The target was a GntR family transcriptional regulator from Mycobacteriales, with the sequence: MAPNKSTQAYDVLERMIIFQDIQAGVMVSEAELMEKSGFGRTPLREALQRLSRDNLVQVVPRRGILVPPISVEAQFKLLETRRPLEELAATLAATRARPEQQAAALQRASEFKNFTERDLHELERVLRAGHELVAKSTQNQFLENAMAPLQGLSRRFWFAHLRSDPDDVAIAIDRHGELLTAIGEQDQERAIAAARSLIDYLTEFAYASVKVPA

The starting design was a 64-residue minibinder: SIARKEAREYVEKFKKVYKRRQAKLGLSEEDTKQYLKEVYEILKKLFPGIPKEELKKMVLKILD

Predicted complex (target, then binder):
Amino acid sequence: MAPNKSTQAYDVLERMIIFQDIQAGVMVSEAELMEKSGFGRTPLREALQRLSRDNLVQVVPRRGILVPPISVEAQFKLLETRRPLEELAATLAATRARPEQQAAALQRASEFKNFTERDLHELERVLRAGHELVAKSTQNQFLENAMAPLQGLSRRFWFAHLRSDPDDVAIAIDRHGELLTAIGEQDQERAIAAARSLIDYLTEFAYASVKVPA
Amino acid sequence: SIARKEAREYVEKFKKVYKRRQAKLGLSEEDTKQYLKEVYEILKKLFPGIPKEELKKMVLKILD
């Protein structure tokens, strides 16, 4: 089923923000976004409402659309919020995932294990799908809605600071794969440990993201 | 205070990162000053209630 134009516009803009085709900390016009995205005003405005709810943009009346700066301080605050939510999600998903979600988790874990890190856009897609499956597997709409913007902002930070160090891609793949495996196997304690390990890694990544000139 | 305890915990983590980079890369005096400045700016935003001079002293402990 093809997504509607508003959803297509959201996906295009989200990727442009994640990979900084639209630079962090820049004020842009609606007209510029229409030109860059190729979408008309109505689907673009609908997409901007969703992006604003997800904290990926700020609509500033009469001034334009701000793509917020990416800051290490904000990432620390975000991760302290994510940690208890991800632990709860692991707790609930490991016992509440439906059989088809359990099977999907195992299949997605296998995709992570076999992933080659040559295409970062594909990696972002796979990471996003994994995040969505974990959240949906909790059978708790309120938790899912609270997690989605935090997961998206965390992906934005990670891709913005990812260097040519191949260990980071491998670690991210391993941590997400472990969580999905534990959920698919209905192993609650393993799922909680995997969620903690993922957040620990992301926190260490944030500490290491402070720039030092070459 | 609780805020100071939290700030010291951040400093210890940034100290570990610094020591690892120093051992691996051999940071210049200029690189070290920039690193301390970046850490200070992060911690100032996280802990606005800690006086600036006190926070600077905490950040300098990265070099210990």

The site combined two helical stretches of the target with its C-terminal tail. One stretch supplied Val72, Glu73, Phe76 and Lys77; the other ran from Glu204 to Ser209 and led into the tail, Val210 to Ala214. The binder's first helix presented Tyr10, Lys13, Phe14, Val17 and Arg21, mostly toward Tyr207 and its neighbours. Its second helix followed the tail with Asp31, Gln34, Tyr35 and Glu38, then met the stretch around Phe76 with Ile42, Lys45 and Leu46.

All structures and outcomes here were computed, not measured, with each effect reflecting how a prediction rated the interface. Each variant was built from, and compared with, the best design so far, called the working design.

## Variant 1: positions 10 and 45

Changing binder Tyr10 to His and Lys45 to Gly put the variant ahead in the prediction. His10 kept the tyrosine's contacts with target Phe76 and Tyr207 and added a hydrogen bond to Tyr207. Gly45 only grazed target Glu73 and Lys77, whereas the lysine had rested against Glu73. A ring that could both pack and hydrogen-bond may have helped, although the two substitutions were not separated. Both entered the working design.

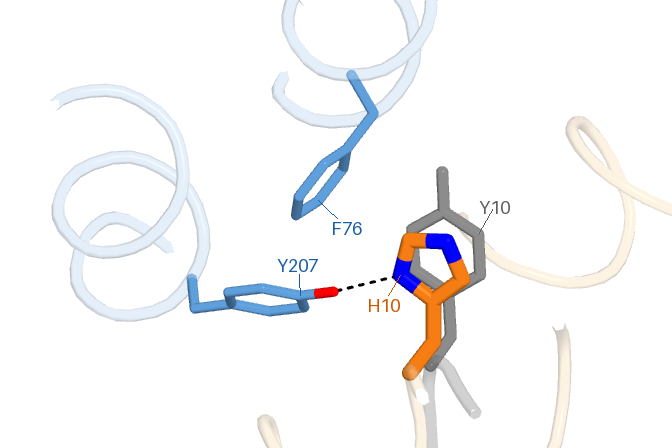
Binder Tyr10 to His beside target Phe76 and Tyr207, with the old side chain in gray, the new one in orange and target residues in blue. The close-ups each come from a single predicted structure, whose polar contacts are dashed; the discussion ignores those that don't recur across predictions.

## Variant 2: positions 14 and 31

With binder Phe14 changed to Tyr and Asp31 to Glu, the variant came out behind. Tyr14 still met target Phe76, Tyr207 and Val210, and Glu31 still met Val212, but binder Ile42 lost touch with Glu73. The added hydroxyl may have suited its largely nonpolar surroundings poorly, though such similar contacts explained little.

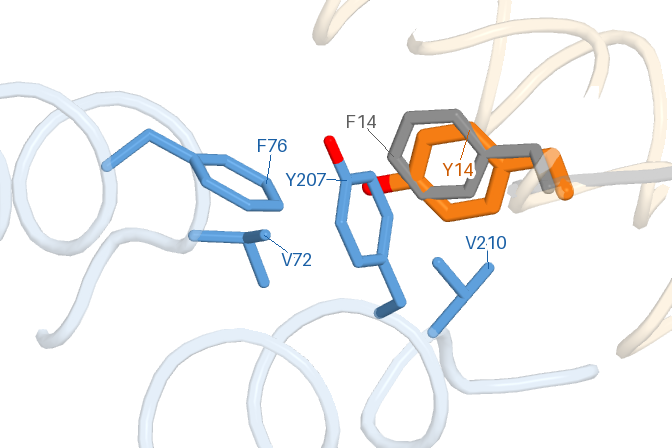
Binder Phe14 to Tyr among target Val72, Phe76, Tyr207 and Val210.

## Variant 3: positions 14 and 38

Binder Phe14 to Gln, together with Glu38 to Gln, fell far behind. Gln14 stayed against target Tyr207 and hydrogen-bonded to its backbone, but gave up Phe76 and Val210. Gln38 kept Val210 and bonded to the backbone of Lys211. Elsewhere, binder His10 lost its hydrogen bond and Tyr35 left target Val212. The new polar bonds apparently could not replace a ring that had bridged both parts of the site.

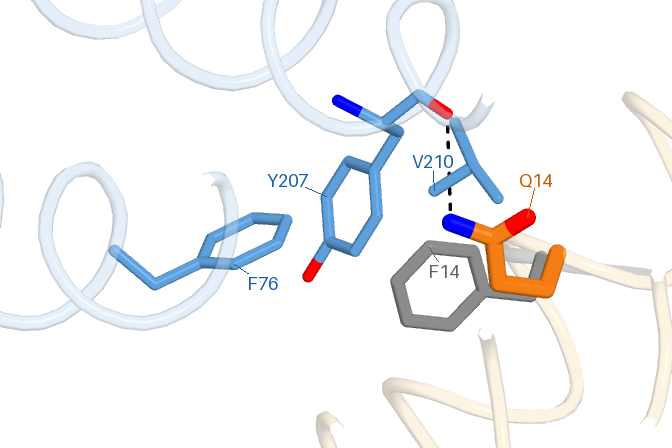
Binder Phe14 to Gln near target Phe76, Tyr207 and Val210.

## Variant 4: positions 10 and 21

Returning binder His10 to Tyr and changing Arg21 to Glu left the variant far behind. Tyr10 retained the ring contacts but not the hydrogen bond to target Tyr207. Arg21 had bonded to the backbone of target Ala208 and Val210, whereas Glu21 merely lay against Val212. Arginine can donate hydrogen bonds to the carbonyls exposed at a helix end and glutamate cannot, which probably contributed.

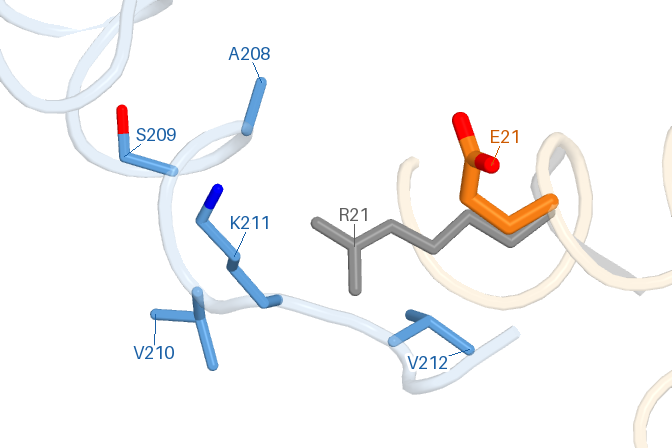
Binder Arg21 to Glu beside target Ala208 through Val212.

## Variant 5: positions 31 and 46

Binder Asp31 to Leu and Leu46 to Glu came out far behind, and the prediction could not place the binder reliably. In the working design, Asp31 had touched target Val212, while Leu46 had lain against Glu73, Phe76 and Lys77. A carboxylate beside an aromatic ring and another glutamate was a plausible liability, but no new contacts were available to confirm this.

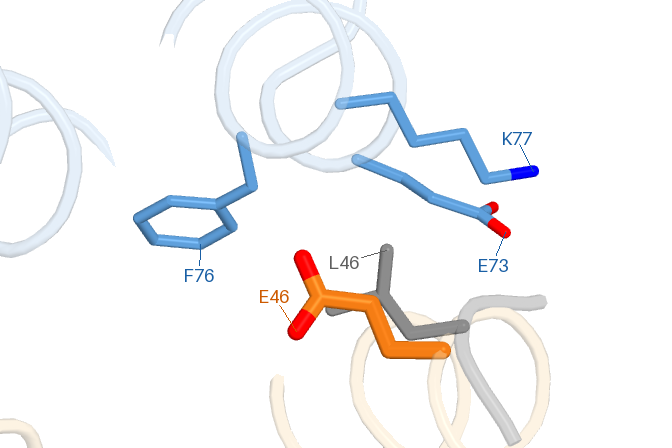
Binder Leu46 to Glu with target Glu73, Phe76 and Lys77.

## Variant 6: positions 14 and 46

The prediction put binder Phe14 to Tyr with Leu46 to Ala behind the working design. Tyr14 again kept the phenylalanine's partners, but Ala46 reached only target Glu73, losing Phe76 and Lys77. Binder Ile42 also parted from Glu73 and Phe76, and Lys13 packed less against Glu204. Shortening residue 46 may have loosened the cluster around Phe76, although Tyr14 had now appeared in two trailing variants.

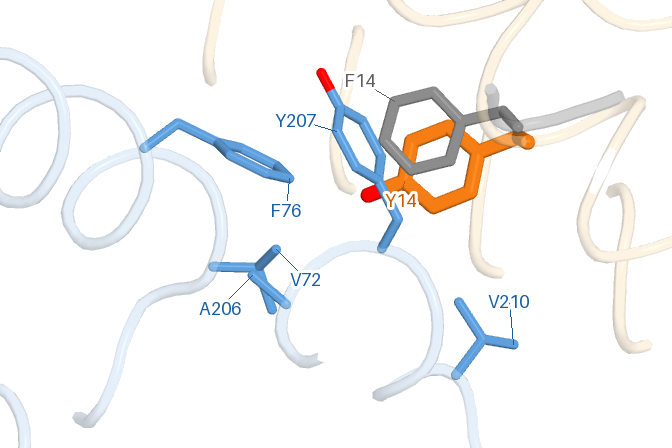
Binder Phe14 to Tyr with target Val72, Phe76, Ala206, Tyr207 and Val210.

## Variant 7: positions 34 and 38

Replacing binder Gln34 with Leu and Glu38 with Asp set the variant behind. Leu34 preserved the contact with target Pro213. Asp38, a methylene shorter than glutamate, only brushed Val210 and Lys211. Glu38 had presumably used its carbon chain to cover Val210, a reminder that charged residues can also supply nonpolar packing.

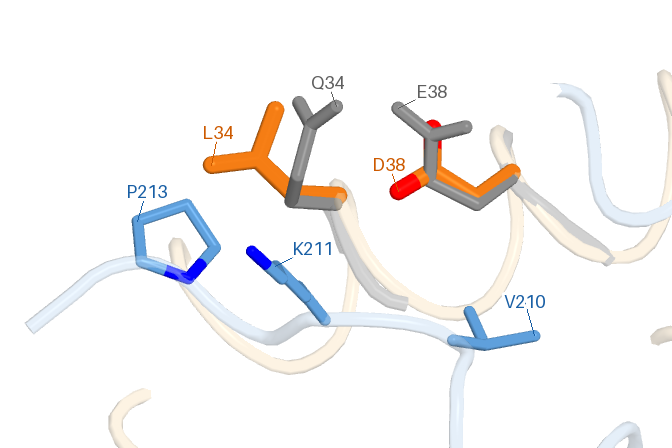
Binder Glu38 to Asp and Gln34 to Leu along target Val210, Lys211 and Pro213.

## Variant 8: positions 45 and 46

Binder Gly45 to Ser and Leu46 to Met also finished behind. Ser45 made fuller contact with target Glu73 than glycine had, but Met46 held only Phe76, giving up Glu73 and Lys77. Since methionine is also hydrophobic, the shape of leucine may have mattered as well as its chemistry.

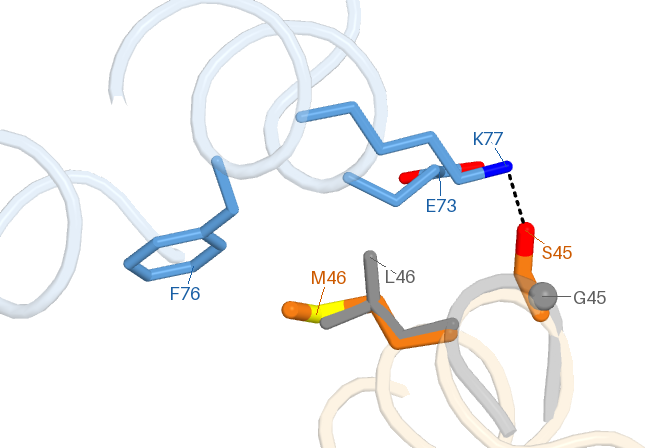
Binder Leu46 to Met and Gly45 to Ser opposite target Glu73, Phe76 and Lys77.

## Variant 9: positions 13 and 17

A variant carrying binder Lys13 to Arg and Val17 to Thr came out behind. Arg13 maintained the salt bridge to target Glu204 and the contact with Tyr207, though it packed less against Glu204. Thr17 kept Ala208 but lost Tyr207, and binder Arg21 lost its bond to Ala208. Exchanging a methyl for a hydroxyl at position 17 may have unsettled this nonpolar patch.

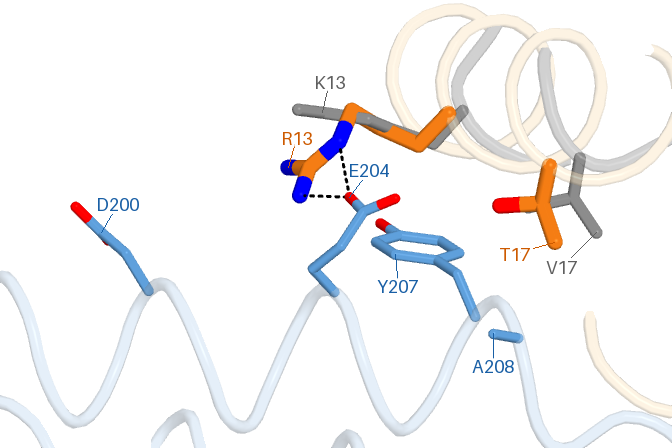
Binder Lys13 to Arg and Val17 to Thr near target Asp200, Glu204, Tyr207 and Ala208.

## Variant 10: positions 10 and 46

When binder His10 became Asp and Leu46 became Ile, the variant dropped far behind, with no dependable binding geometry. Both original residues had touched target Phe76, and His10 had also bonded to Tyr207. Aspartate offered a charge in place of a ring, and isoleucine branched nearer the backbone than leucine. Either could have disturbed the fit.

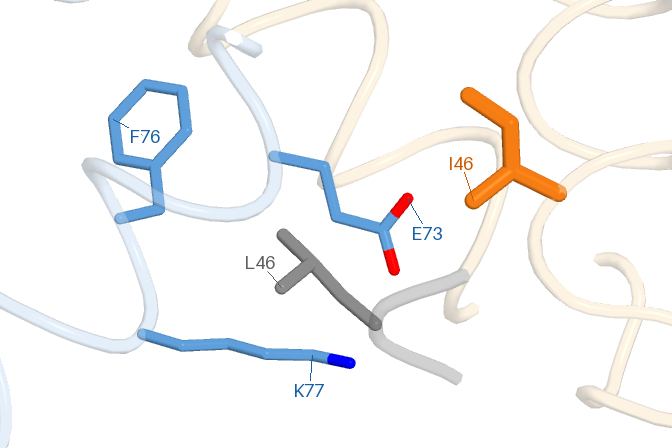
Binder Leu46 to Ile near target Glu73, Phe76 and Lys77, with the variant laid onto the working design's pose.

## Variant 11: positions 13 and 14

Binder Lys13 to Ala, paired with Phe14 to Leu, came out behind. Ala13 still touched target Tyr207 but could form no salt bridge with Glu204. Leu14 retained Tyr207 and Val210 but fell short of Phe76, and a new contact between binder Ile42 and Val210 did not make up the difference. Leucine seemed to fill only part of the phenylalanine's role, though the lost charge pair may also have counted.

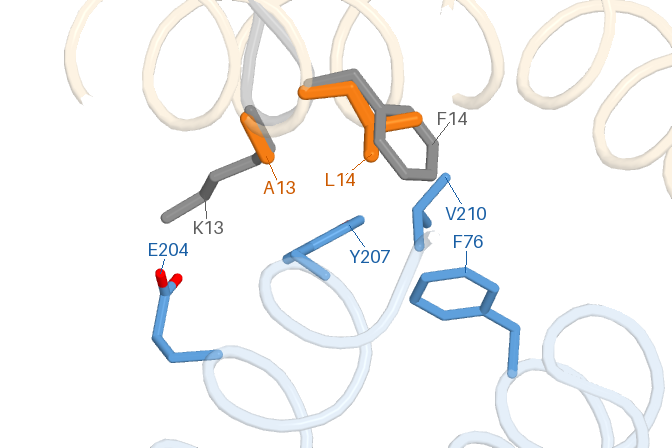
Binder Phe14 to Leu and Lys13 to Ala with target Phe76, Glu204, Tyr207 and Val210.

## Variant 12: positions 13 and 45

Substituting Leu for binder Lys13 and Phe for Gly45 sent the variant far behind and left its position on the target uncertain. Leucine removed the charge that had paired with target Glu204. Phenylalanine put a large nonpolar ring where glycine had skimmed the charged Glu73 and Lys77. Crowding or mismatched polarity there was possible, but remained conjecture.

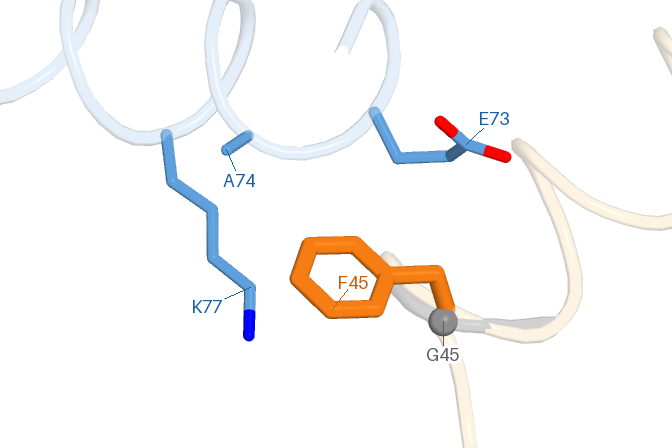
Binder Gly45 to Phe beside target Glu73, Ala74 and Lys77.

## Variant 13: positions 21 and 41

Binder Arg21 to Ser with Glu41 to Arg was behind in the prediction. Neither new residue kept a consistent contact with the target. Glu41 had been only marginally in touch with target Glu73, whereas Arg21 had bonded to the backbone of Ala208 and Val210. The inability of the short serine to reach that backbone was therefore the likelier cause.

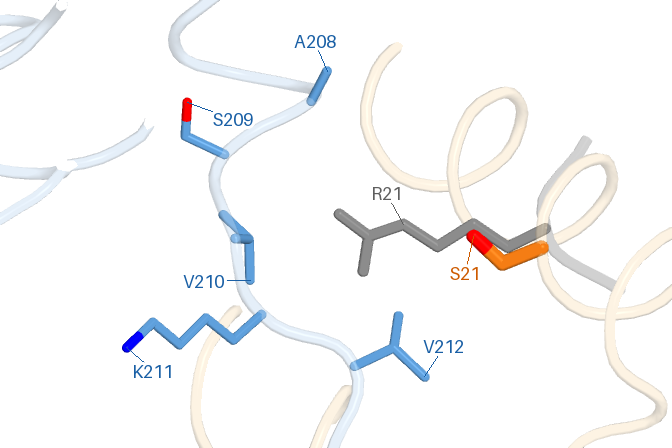
Binder Arg21 to Ser opposite target Ala208 through Val212.

## Variant 14: positions 27 and 31

Changing binder Leu27 to Met and Asp31 to Gln moved the variant ahead. Met27, in the loop between the first two helices, lightly touched target Val212, where leucine had made no lasting contact. Gln31 kept Val212 and added a hydrogen bond to the backbone of Pro213, while binder Gln34 also gained Val212. Unlike aspartate or glutamate, glutamine can donate a hydrogen bond, so the pair may have secured the tail more fully. Both substitutions joined the working design.

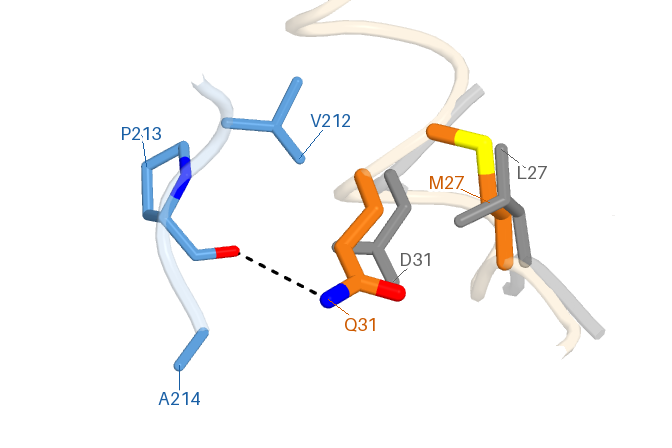
Binder Asp31 to Gln and Leu27 to Met beside target Val212, Pro213 and Ala214.

## Variant 15: positions 27 and 46

Binder Met27 to Trp and Leu46 to Phe came out far behind the updated working design. Trp27 made fuller contact with target Val212, and Phe46 kept Phe76 and Lys77 while losing Glu73. However, binder His10 and Ile42 both left Phe76, and Arg21 came close to the like-charged target Arg163. The larger rings may have shifted the binder at their neighbours' expense.

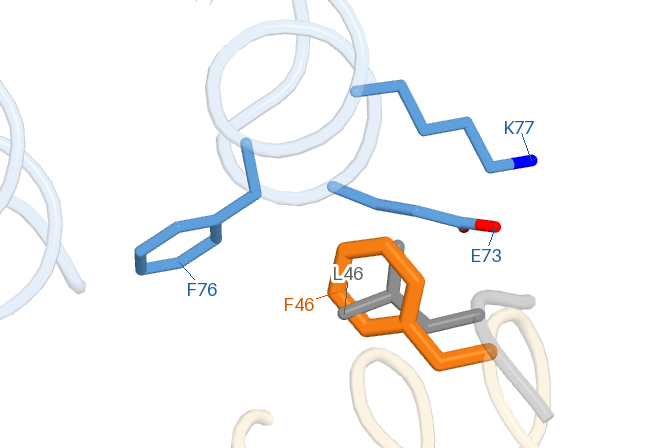
Binder Leu46 to Phe against target Glu73, Phe76 and Lys77.

## Variant 16: positions 10 and 42

With binder His10 changed to Asn and Ile42 to Val, the prediction placed the variant far behind. Asn10 still touched and hydrogen-bonded to target Tyr207, but lost Phe76. The smaller Val42 kept Val72, Glu73 and Phe76, while binder Gln31 slipped off Val212. Thinner coverage of Phe76 may have contributed, although the contacts did not fully explain so large a setback.

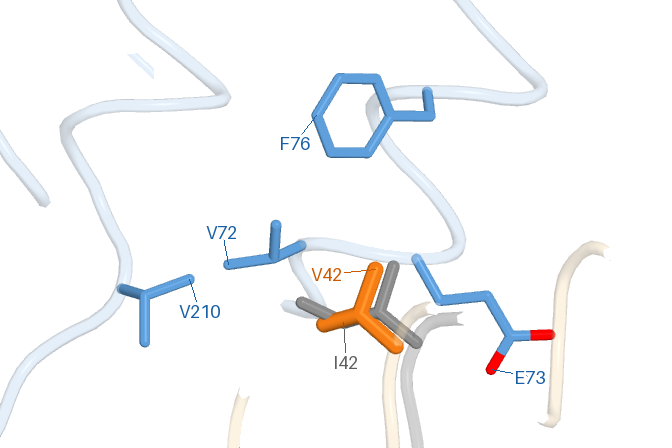
Binder Ile42 to Val among target Val72, Glu73, Phe76 and Val210.

## Variant 17: positions 13 and 17

Binder Lys13 to Glu and Val17 to Arg left the variant far behind. In the current working design, Lys13 rested on target Tyr207 without its earlier salt bridge. Glu13 kept that contact but brought a negative charge close to Glu204. Arg17 formed a salt bridge with Glu204 and touched Tyr207, yet lost Ala208. Repulsion and the loss of valine's compact fit probably outweighed the new charge pair.

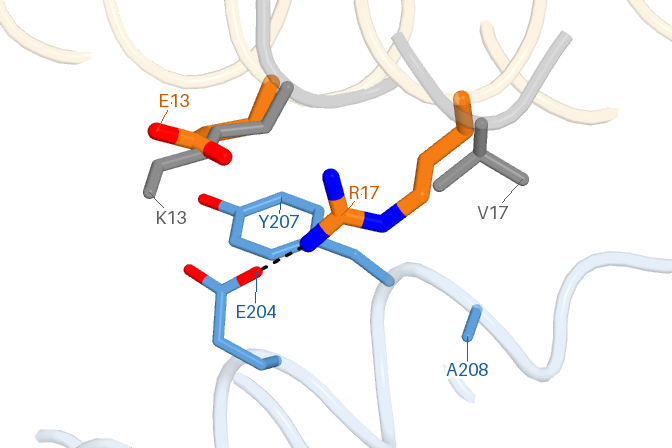
Binder Val17 to Arg and Lys13 to Glu near target Glu204, Tyr207 and Ala208.

## The final design and the target's preferences

The best design overall was variant 14: SIARKEAREHVEKFKKVYKRRQAKLGMSEEQTKQYLKEVYEILKGLFPGIPKEELKKMVLKILD

It carried Tyr10 to His, Leu27 to Met, Asp31 to Gln and Lys45 to Gly. It came out far ahead of the starting design, with a confidently predicted interface.

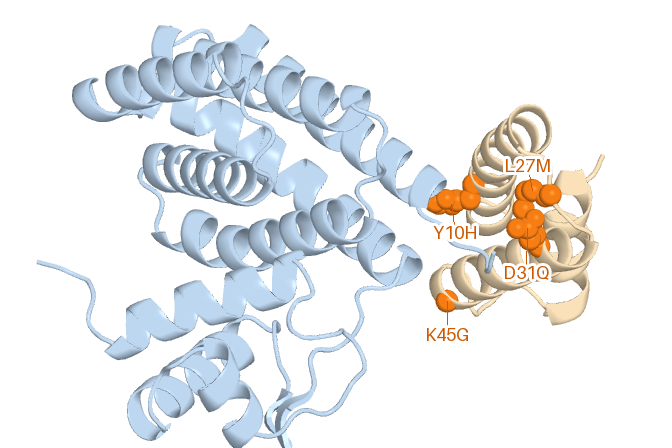
The final complex, with the target in pale blue, the binder in pale orange and side chains that differ from the start as orange spheres.

Because substitutions came in pairs, preferences at single positions remained inferences. The predictions favored closely fitted coverage of target Phe76, Tyr207 and Val210. On the binder, this meant Phe14 spanning that group, His10 combining ring contact with a hydrogen bond, a compact nonpolar Val17, and the branched hydrophobic Ile42 and Leu46. Leu46 appeared especially particular, since every variant that replaced it fell behind.

Along the target's tail, the predictions favored long hydrogen-bond donors able to reach the backbone, namely binder Arg21 and Gln31. These were supported by Gln34, Tyr35 and a residue as long as Glu at position 38, with Met at 27. Lysine remained the preferred residue at 13, and glycine was retained at 45.

The changes to avoid, on the same computed evidence, were acidic side chains at binder positions 10, 13, 21 and 46, added polarity at 14 and 17, and bulky rings at 27, 45 and 46. A new hydrogen bond or salt bridge was not enough when the packing around the target's aromatic residues or Ala208 was given up with it.